How does an antibody hold a surface where arginines and a lysine lie close to a glutamate, among histidines, amides and tyrosines? This site on an excisionase from Betaproteobacteria spans helices, strands and loops, and any polar group buried there needs compensation for the water it loses.

The target sequence is: MNKPKISLQTWLAQNYVASEAPHINTARRWCHDGLIYPLPEKHGREYYLTPDARYVGKNGPTLLERMNNGQASQHS

The starting antibody Fv is: VH: QVQLQQPGAELVKPGASVKMSCKASGYTFTDYFITWVKQRPGQGLEWIGDITANIGDINYNEKFKSKATLTVDTSSSTAYMQLRSLTSEDSAVYYCARLKEYDDSPGFIIDYWGQGTSVTVSS VL: DIVLTQSPVSLAVSLGQRATISCRASESAYKEGYNELYWYQQKPGQAPKLLIYRADNLESGIPARFSGSGSRTDFTLTIHPVEADDVATYYCQQSSVDSFTFGGGTKLEIK

The predicted pose of the binder on its target:
């Protein structure tokens, strides 16, 4: 069963302390640039993420992260 | 003092393309989306699509996906819309407008409009 | 997409009287705790101007004689008292995560 997805605003609230969270426009850029794993989906004008999605940066997900999510590759 | 400046009119031939501008001032351009709306003479309003000003990410109305291309230039605080393969059905006023995201809840509101660009397609 | 049906298509109202404009949505405009329904005024030759956001909230700078009401599928814009400056076309608009749609418009005239 696929993990439910949550809005970017909700994901930020669940994954960062409010005073230390990035601005939503920064997080939106992360989604756009493929810096989040598993890869967010764009639903209309906003991104939706699994609750356990993580910033992985330009180097992409580790082998373990790819195996846990059943994906082969290589978004950056 | 939010302003969205659009050229007043464009006269173009069928089959051609037109690219129109929307220059923003009075606010931080990269904090908002720009949305585009079509209004044919004497008719209602049709939403075309939105673009995030900071990254150029686009959400199109499916009806316009093959007709319109949205872009931004952050260095000049300007959004652009290009319409291609023009026909008489494309003769309309085209508005750009600012989308504001609510601070404390999900959702978007159109809060400021440009004065529109009147496109006339004639042979 | 949510279809918005406005009624009447036009109306004529005497100065000082009440104008009532209806907007019906083909599906609920209630999203995540809010009725995402908006009202705009458009005067001839001008861009639309926001009057009411989220069904019943008056936008800053708009006179209190404008008010909005309704929920889910049935919404109303009320203008009372009507003034000469109110001659315009009024549009409702719904907002969703992936689209905006507009009603067909209601033209207000002074009789």
């Amino acid at each position: 069963m696929n993990k439910p997805k949550i809005s970017l605003q909700t994901w930020l609230a669940q994954n960062y302390v409010a005073s230390e969270a990035p601005h939503i426009n920064t997080a939106r850029r992360w989604c756009h640039d493929g810096l989040i794993y598993p890869l967010p989906e764009k639903h209309g004008r906003e991104y939706y993420l699994t609750p356990d999605a993580r910033y992985v940066g330009k180097n992409g997900p580790t082998l373990l992260e790819r195996m846990n999510n059943g994906q082969a590759s290589q978004h950056s | 003092q939010v302003q969205l400046q659009q050229p007043g009119a464009e006269l173009v031939k069928p089959g051609a393309s037109v690219k129109m501008s929307c220059k923003a001032s009075g606010y931080t351009f990269t904090d908002y989306f720009i949305t585009w709306v079509k209004q044919r003479p004497g008719q209602g309003l049709e939403w075309i699509g939105d673009i995030t000003a900071n990254i150029g990410d686009i959400n199109y109305n499916e009806k316009f996906k093959s007709k319109a291309t949205l872009t931004v230039d952050t260095s000049s605080s300007t959004a652009y819309m290009q319409l291609r393969s023009l026909t008489s059905e494309d003769s309309a006023v085209y508005y750009c407008a600012r989308l504001k995201e609510y601070d404390d809840s999900p959702g978007f509101i159109i809060d400021y409009w440009g004065q529109g660009t009147s496109v006339t397609v004639s042979s | 997409d949510i279809v918005l049906t406005q009624s009447p298509v036009s109306l004529a109202v005497s100065l000082g009287q009440r104008a009532t404009i209806s907007c019906r949505a083909s599906e609920s405009a209630y999203k995540e705790g809010y009725n995402e329904l908006y009202w705009y005024q458009q005067k001839p030759g001008q861009a639309p101007k926001l009057l009411i956001y989220r069904a019943d909230n008056l936008e800053s700078g708009i006179p209190a004689r404008f008010s909005g009401s309704g929920s889910r599928t049935d919404f109303t814009l009320t203008i009372h008292p009507v003034e000469a400056d109110d001659v315009a076309t009024y549009y409702c608009q719904q907002s969703s995560v992936d689209s905006f749609t507009f009603g067909g418009g209601t033209k207000l005239e002074i009789k």

All structures and changes in binding described here are predictions, and none has been measured. Numbering is sequential along each chain; antibody residues are marked VH or VL, and unmarked residues are the target's. Each round modifies the incumbent, the best design so far.

At the start, VH F33 rests against R28 and R45, and VH N54 has a backbone hydrogen bond with R29. VL V97 touches Y48 and bonds to R45 through its backbone. What follows from VH F33S/N54D with VL V97F? The variant scores below the starting design. The model cannot place it reliably, so lost aromatic packing is only a possible cause.

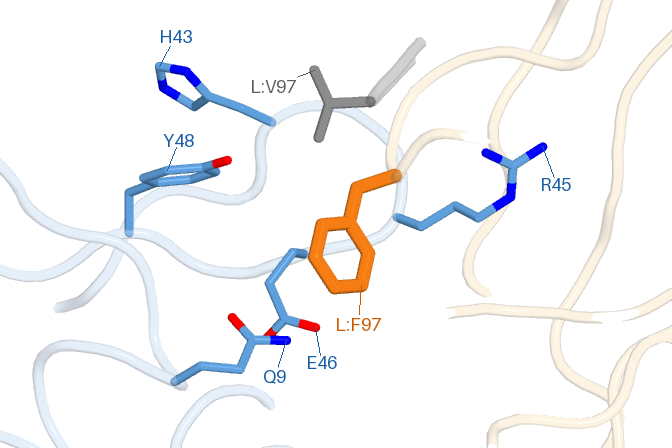
VL V97F is shown near R45 and Y48, with the old side chain gray, the new one orange and target residues blue. Only one of the repeated predictions is pictured each time, with dashes for its possible hydrogen bonds; the text counts only contacts that most of the models share.

What about VH N54Q/S105K with VL V97P, which revisits the R29 and R45 contacts and replaces a serine that grazes Q9? Predicted binding is about unchanged, and the incumbent stays. VH Q54 adds packing against R29, VH K105 makes a backbone hydrogen bond with Q9, and VL P97 keeps the bonds to R45 but leaves Y48. Gains and losses may cancel.

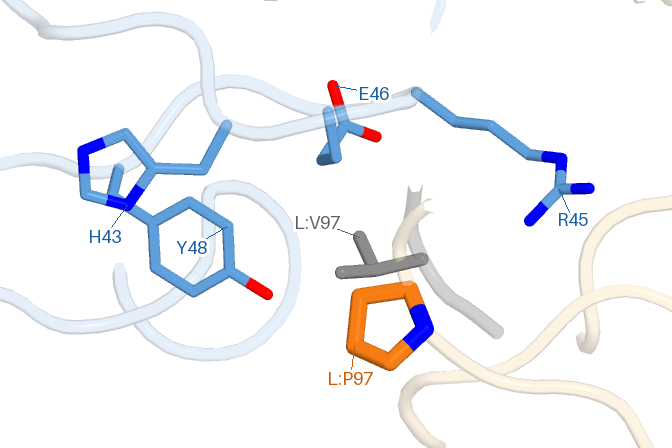
VL V97P is shown with H43, R45, E46 and Y48.

VH D57 lies against H32 and K42 and hydrogen-bonds to Y47, while VH S105 skims Q9 and VL D98 skims G44 and R45. How does VH D57Y/S105L with VL D98Q fare? It is computed to be unfavorable. No dependable structure explains why, though removing acids near basic residues may contribute.

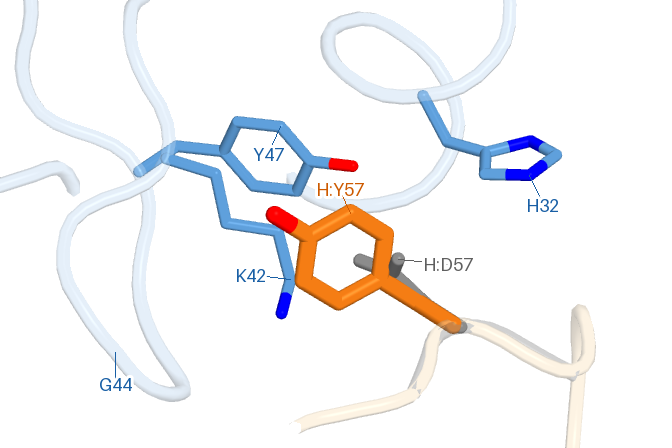
VH D57Y is overlaid on the earlier pose beside H32, K42 and Y47.

VH T52 only just reaches R28, VH I55 fits against R28, R29 and H32, and VH Y102 has no lasting contact. What does VH T52D/I55L/Y102F do? The modelled interface improves, and all three replacements carry forward. The leucine keeps the same partners, and VH F102 gains a backbone hydrogen bond with Q9. VH D52 hardly touches R28 but may attract it electrostatically; the credit cannot be divided.

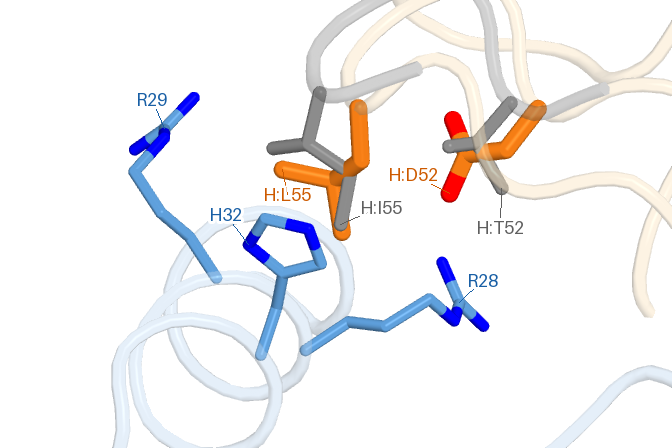
VH T52D/I55L is shown with R28, R29 and H32.

In this incumbent, VH D50 forms a salt bridge with R45, and VH D103 and VH S105 have backbone hydrogen bonds with Q9. Where does VH D50N/D103E/S105N stand? It scores far below the incumbent and has no trustworthy pose. Neutralizing the partner of R45 is a plausible cause, since an amide cannot form an ion pair.

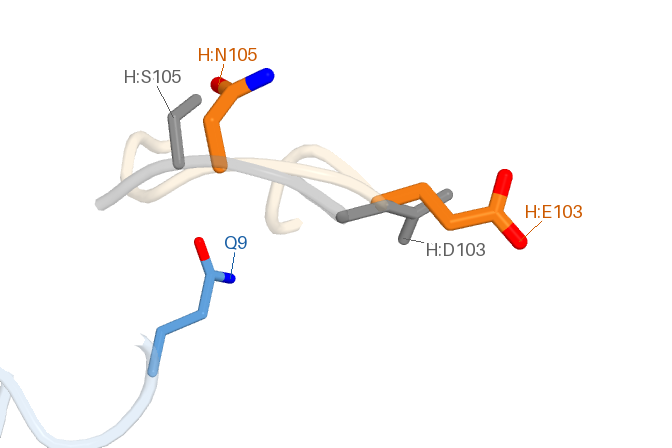
VH D103E/S105N is overlaid on the earlier pose near Q9.

VH E101 pairs with R28 but also sits near the like-charged E46. VH N54 bonds to R29, and VL V97 contacts H43, R45 and Y48. What comes of VH N54Q/E101Q with VL V97P? This design is more likely to bind, by the model, and becomes the incumbent. VH Q101 hydrogen-bonds to E46, VH D52 takes over the R28 salt bridge, VH Q54 reaches the backbone of N25, and VL P97 still holds R45. The other two replacements appeared in the neutral second round, so relief of repulsion seems the likeliest reason, although the backgrounds differ.

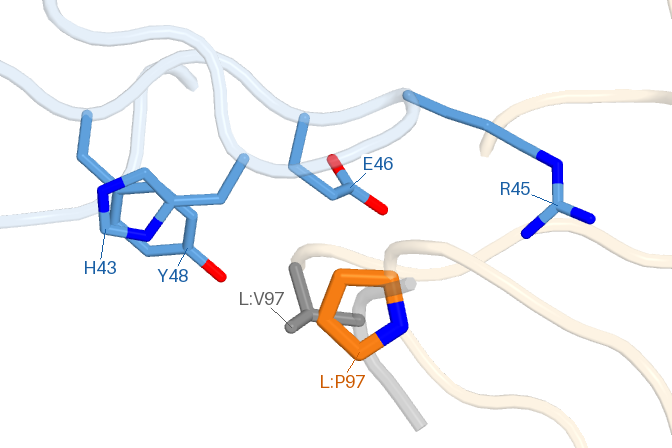
VL V97P appears beside H43, R45, E46 and Y48.

Suppose VH Q101E/S105R with VL D56S alters that E46 partner, a Q9 contact and a residue with no steady partner. What happens? The modelled interface deteriorates. VH E101 bonds to Q9 and recovers R28, but again lies near E46, and VH D52 loses its bridge. Contacts at the other replaced positions are unchanged, suggesting that one salt bridge is traded for another at the price of repulsion.

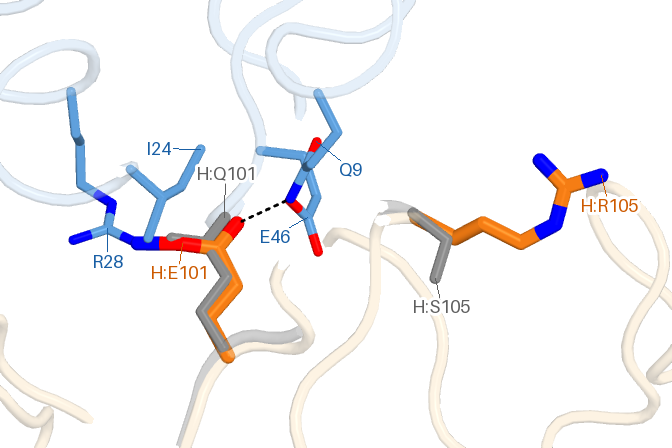
VH Q101E/S105R is shown with Q9, R28 and E46.

VH F33 meets R28 and R45, VH L55 covers R28, R29 and H32, and VL P97 bonds to R45. How does VH F33Y/L55P with VL P97M compare? It scores below the incumbent. The tyrosine adds a hydrogen bond to K42 and the methionine touches H43 and G44, but VH P55 gives up the helix packing, and the bonds from VH D31 and VH Q54 to N25 vanish. These losses probably outweigh the gains.

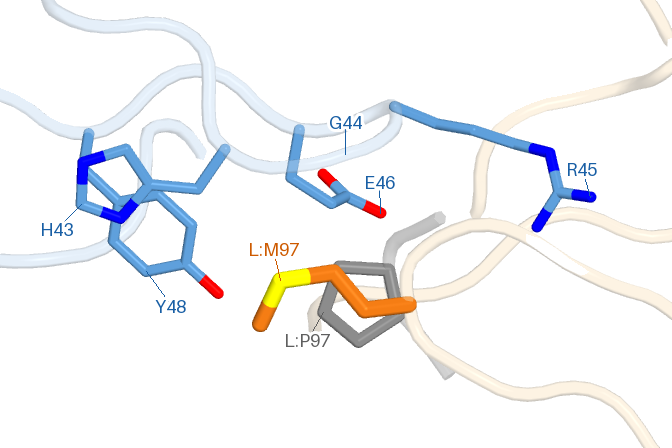
VL P97M is shown with H43, G44 and R45.

VH D57 now bonds to H32 and pairs with K42, while VL P97 and VL F100 contact R45. What is the effect of VH D57L with VL P97S/F100V? The combination is computed to be unfavorable. The leucine offers only packing, and the valine scarcely reaches R45. A new bond from the serine to the H43 backbone apparently cannot repay the lost charge pair and aromatic cover.

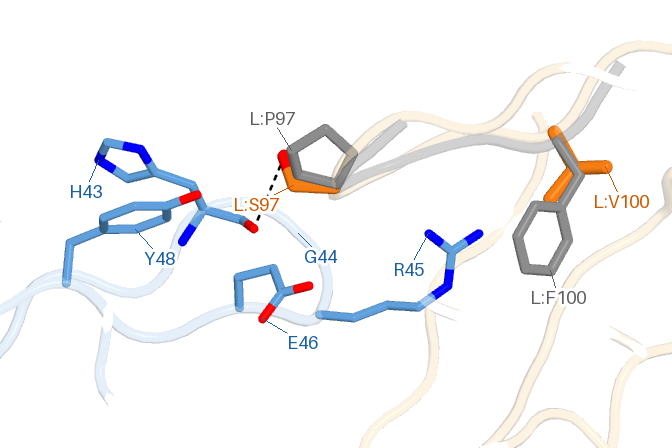
VL P97S/F100V is shown with H43, R45 and E46.

VH F33 leans on R28 and R45, VH N59 leans on R45, and VL D98 brushes the same loop. What does VH F33Q/N59W with VL D98T yield? The modelled interface deteriorates sharply. The glutamine hardly meets either arginine, the tryptophan lies against G44, and the threonine stays marginal. Uncovering the arginines is the likely cost.

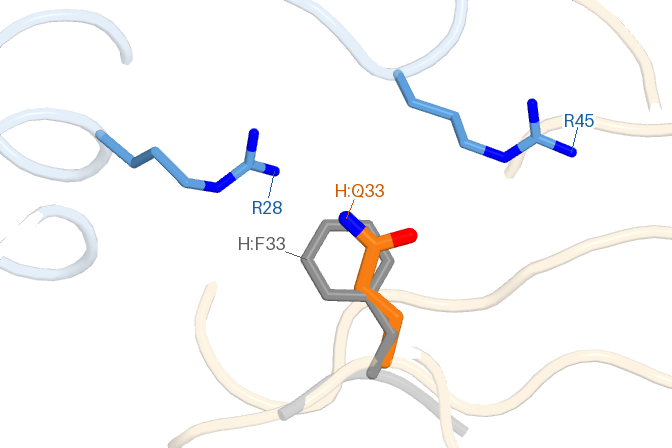
VH F33Q is shown with R28 and R45.

VH Q54 bonds to N25, VL P97 bonds to R45, and VH K100 has no stable target contact. What of VH Q54N/K100P with VL P97V? By the model, it is much less likely to bind. The antibody shifts: VH N54 moves to H32, VH F33 leaves R28, and VL V97 touches E46 while keeping only part of the bonding to R45. VH P100 makes no steady contact either, but it may distort its loop by restricting the backbone.

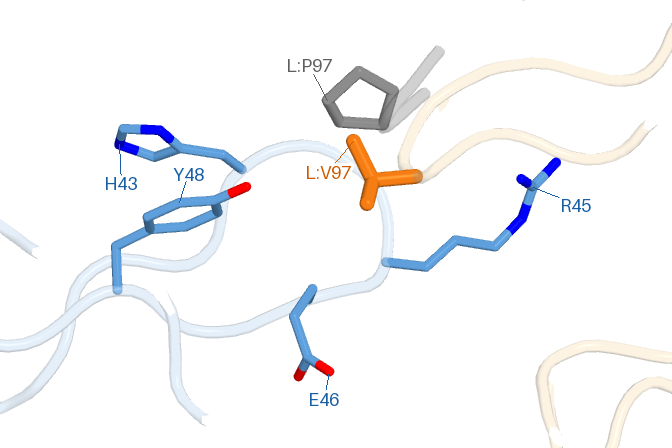
VL P97V is shown with H43, R45, E46 and Y48.

VH Q101 bonds to E46, VH D103 grazes Q9, H23 and I24, and VH S105 bonds to Q9. How does VH Q101M/D103E/S105R perform? It scores about level with the incumbent and is not kept. The methionine settles against I24 and R28, the glutamate remains peripheral, and the arginine preserves the backbone bond with Q9. Lack of negative charge may matter more at VH 101 than a particular hydrogen bond.

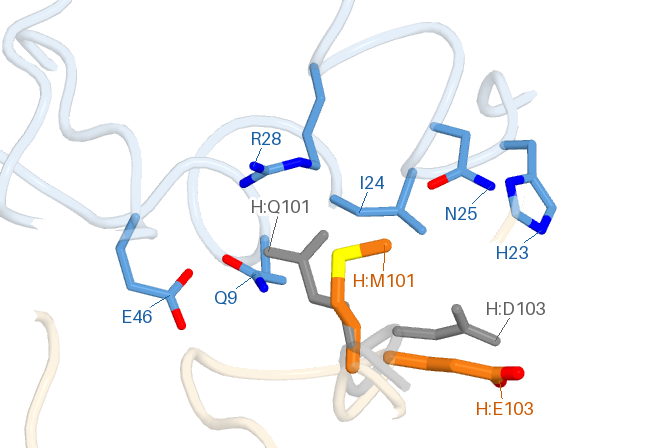
VH Q101M/D103E is shown with Q9, I24, R28 and E46.

VH G107 has a backbone hydrogen bond with E46, VH D103 lies loosely near Q9, and VL K31 has no regular partner. What results from VH D103E/G107R with VL K31H? The change is computed to be favorable, and all three replacements are kept. VH R107 lies along E46 and forms a salt bridge with it, while VH Q101 and VH F108 release E46. VH E103 and VL H31 only brush Q9 and Y48 respectively, so the ion pair is a plausible explanation, though it is not tested alone.

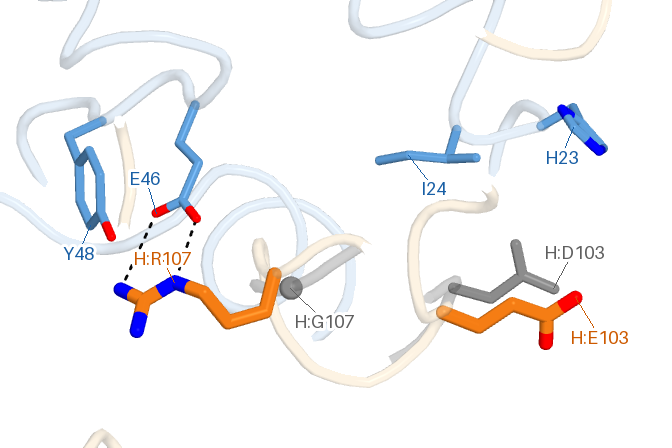
VH D103E/G107R is shown with H23, I24, E46 and Y48.

With VH F33 against R28 and R45, VH S105 bonded to Q9 and VL D98 skimming G44 and R45, what does VH F33W/S105K with VL D98T bring? It scores far below the new incumbent. The tryptophan keeps both arginines and the threonine meets H43 and G44, but backbone bonds with Q9 and the bridge from VH D52 to R28 are lost. The larger ring or the altered loops may unsettle neighboring contacts.

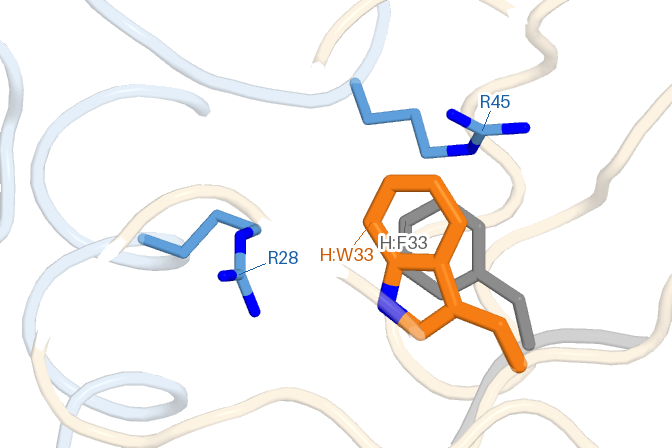
VH F33W is shown with R28 and R45.

And VH F33W/S105K/R107G, which changes the same VH contacts, spares VL D98 and replaces the salt-bridge partner of E46? The modelled interface deteriorates, though less severely. The tryptophan again meets both arginines, the lysine keeps the backbone bond with Q9, and the glycine returns to backbone bonding with E46. Losing the ion pair probably contributes, but the shared replacements may also be costly.

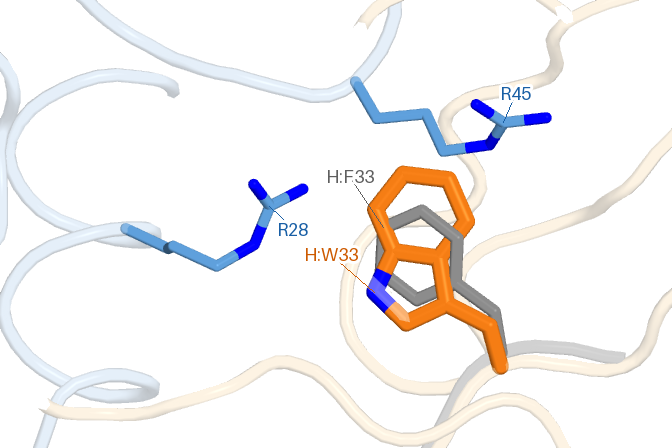
VH F33W appears in this variant beside R28 and R45.

The best design overall comes from the thirteenth round and carries VH T52D/N54Q/I55L/E101Q/Y102F/D103E/G107R with VL K31H/V97P. It scores far above the start, with a moderately confident predicted interface.

Its sequence is: VH: QVQLQQPGAELVKPGASVKMSCKASGYTFTDYFITWVKQRPGQGLEWIGDIDAQLGDINYNEKFKSKATLTVDTSSSTAYMQLRSLTSEDSAVYYCARLKQFEDSPRFIIDYWGQGTSVTVSS VL: DIVLTQSPVSLAVSLGQRATISCRASESAYHEGYNELYWYQQKPGQAPKLLIYRADNLESGIPARFSGSGSRTDFTLTIHPVEADDVATYYCQQSSPDSFTFGGGTKLEIK

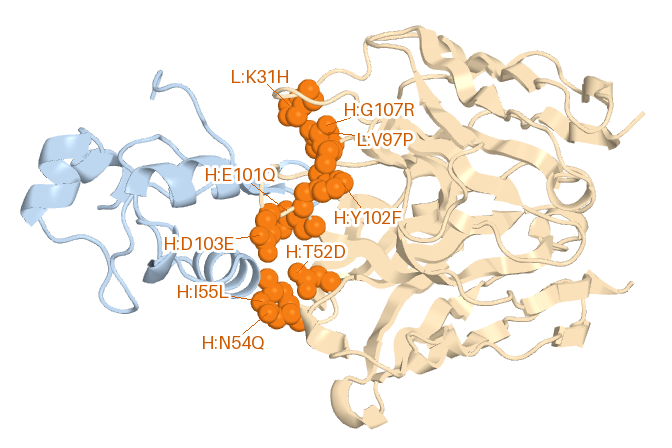
The final complex shows the target in pale blue, the binder in pale orange and the changed side chains as orange spheres.

What, then, does this target want? Because replacements always come in groups, preferences at single positions are inferences. The predictions favor surrounding R45 with an acid at VH 50, phenylalanines at VH 33, VH 108 and VL 100, and backbone hydrogen bonds from VL 96 and VL 97. They favor aspartates at VH 52 and VH 57 for R28 and K42, leucine at VH 55 against the helix, glutamine at VH 54 toward N25, and backbone bonds with Q9. Near E46 the charge preference reverses, toward arginine at VH 107 and a neutral side chain at VH 101. They disfavor designs that remove the paired acids, replace VH F33 even with another aromatic, put an acid beside E46, or introduce proline at VH 55 or VH 100.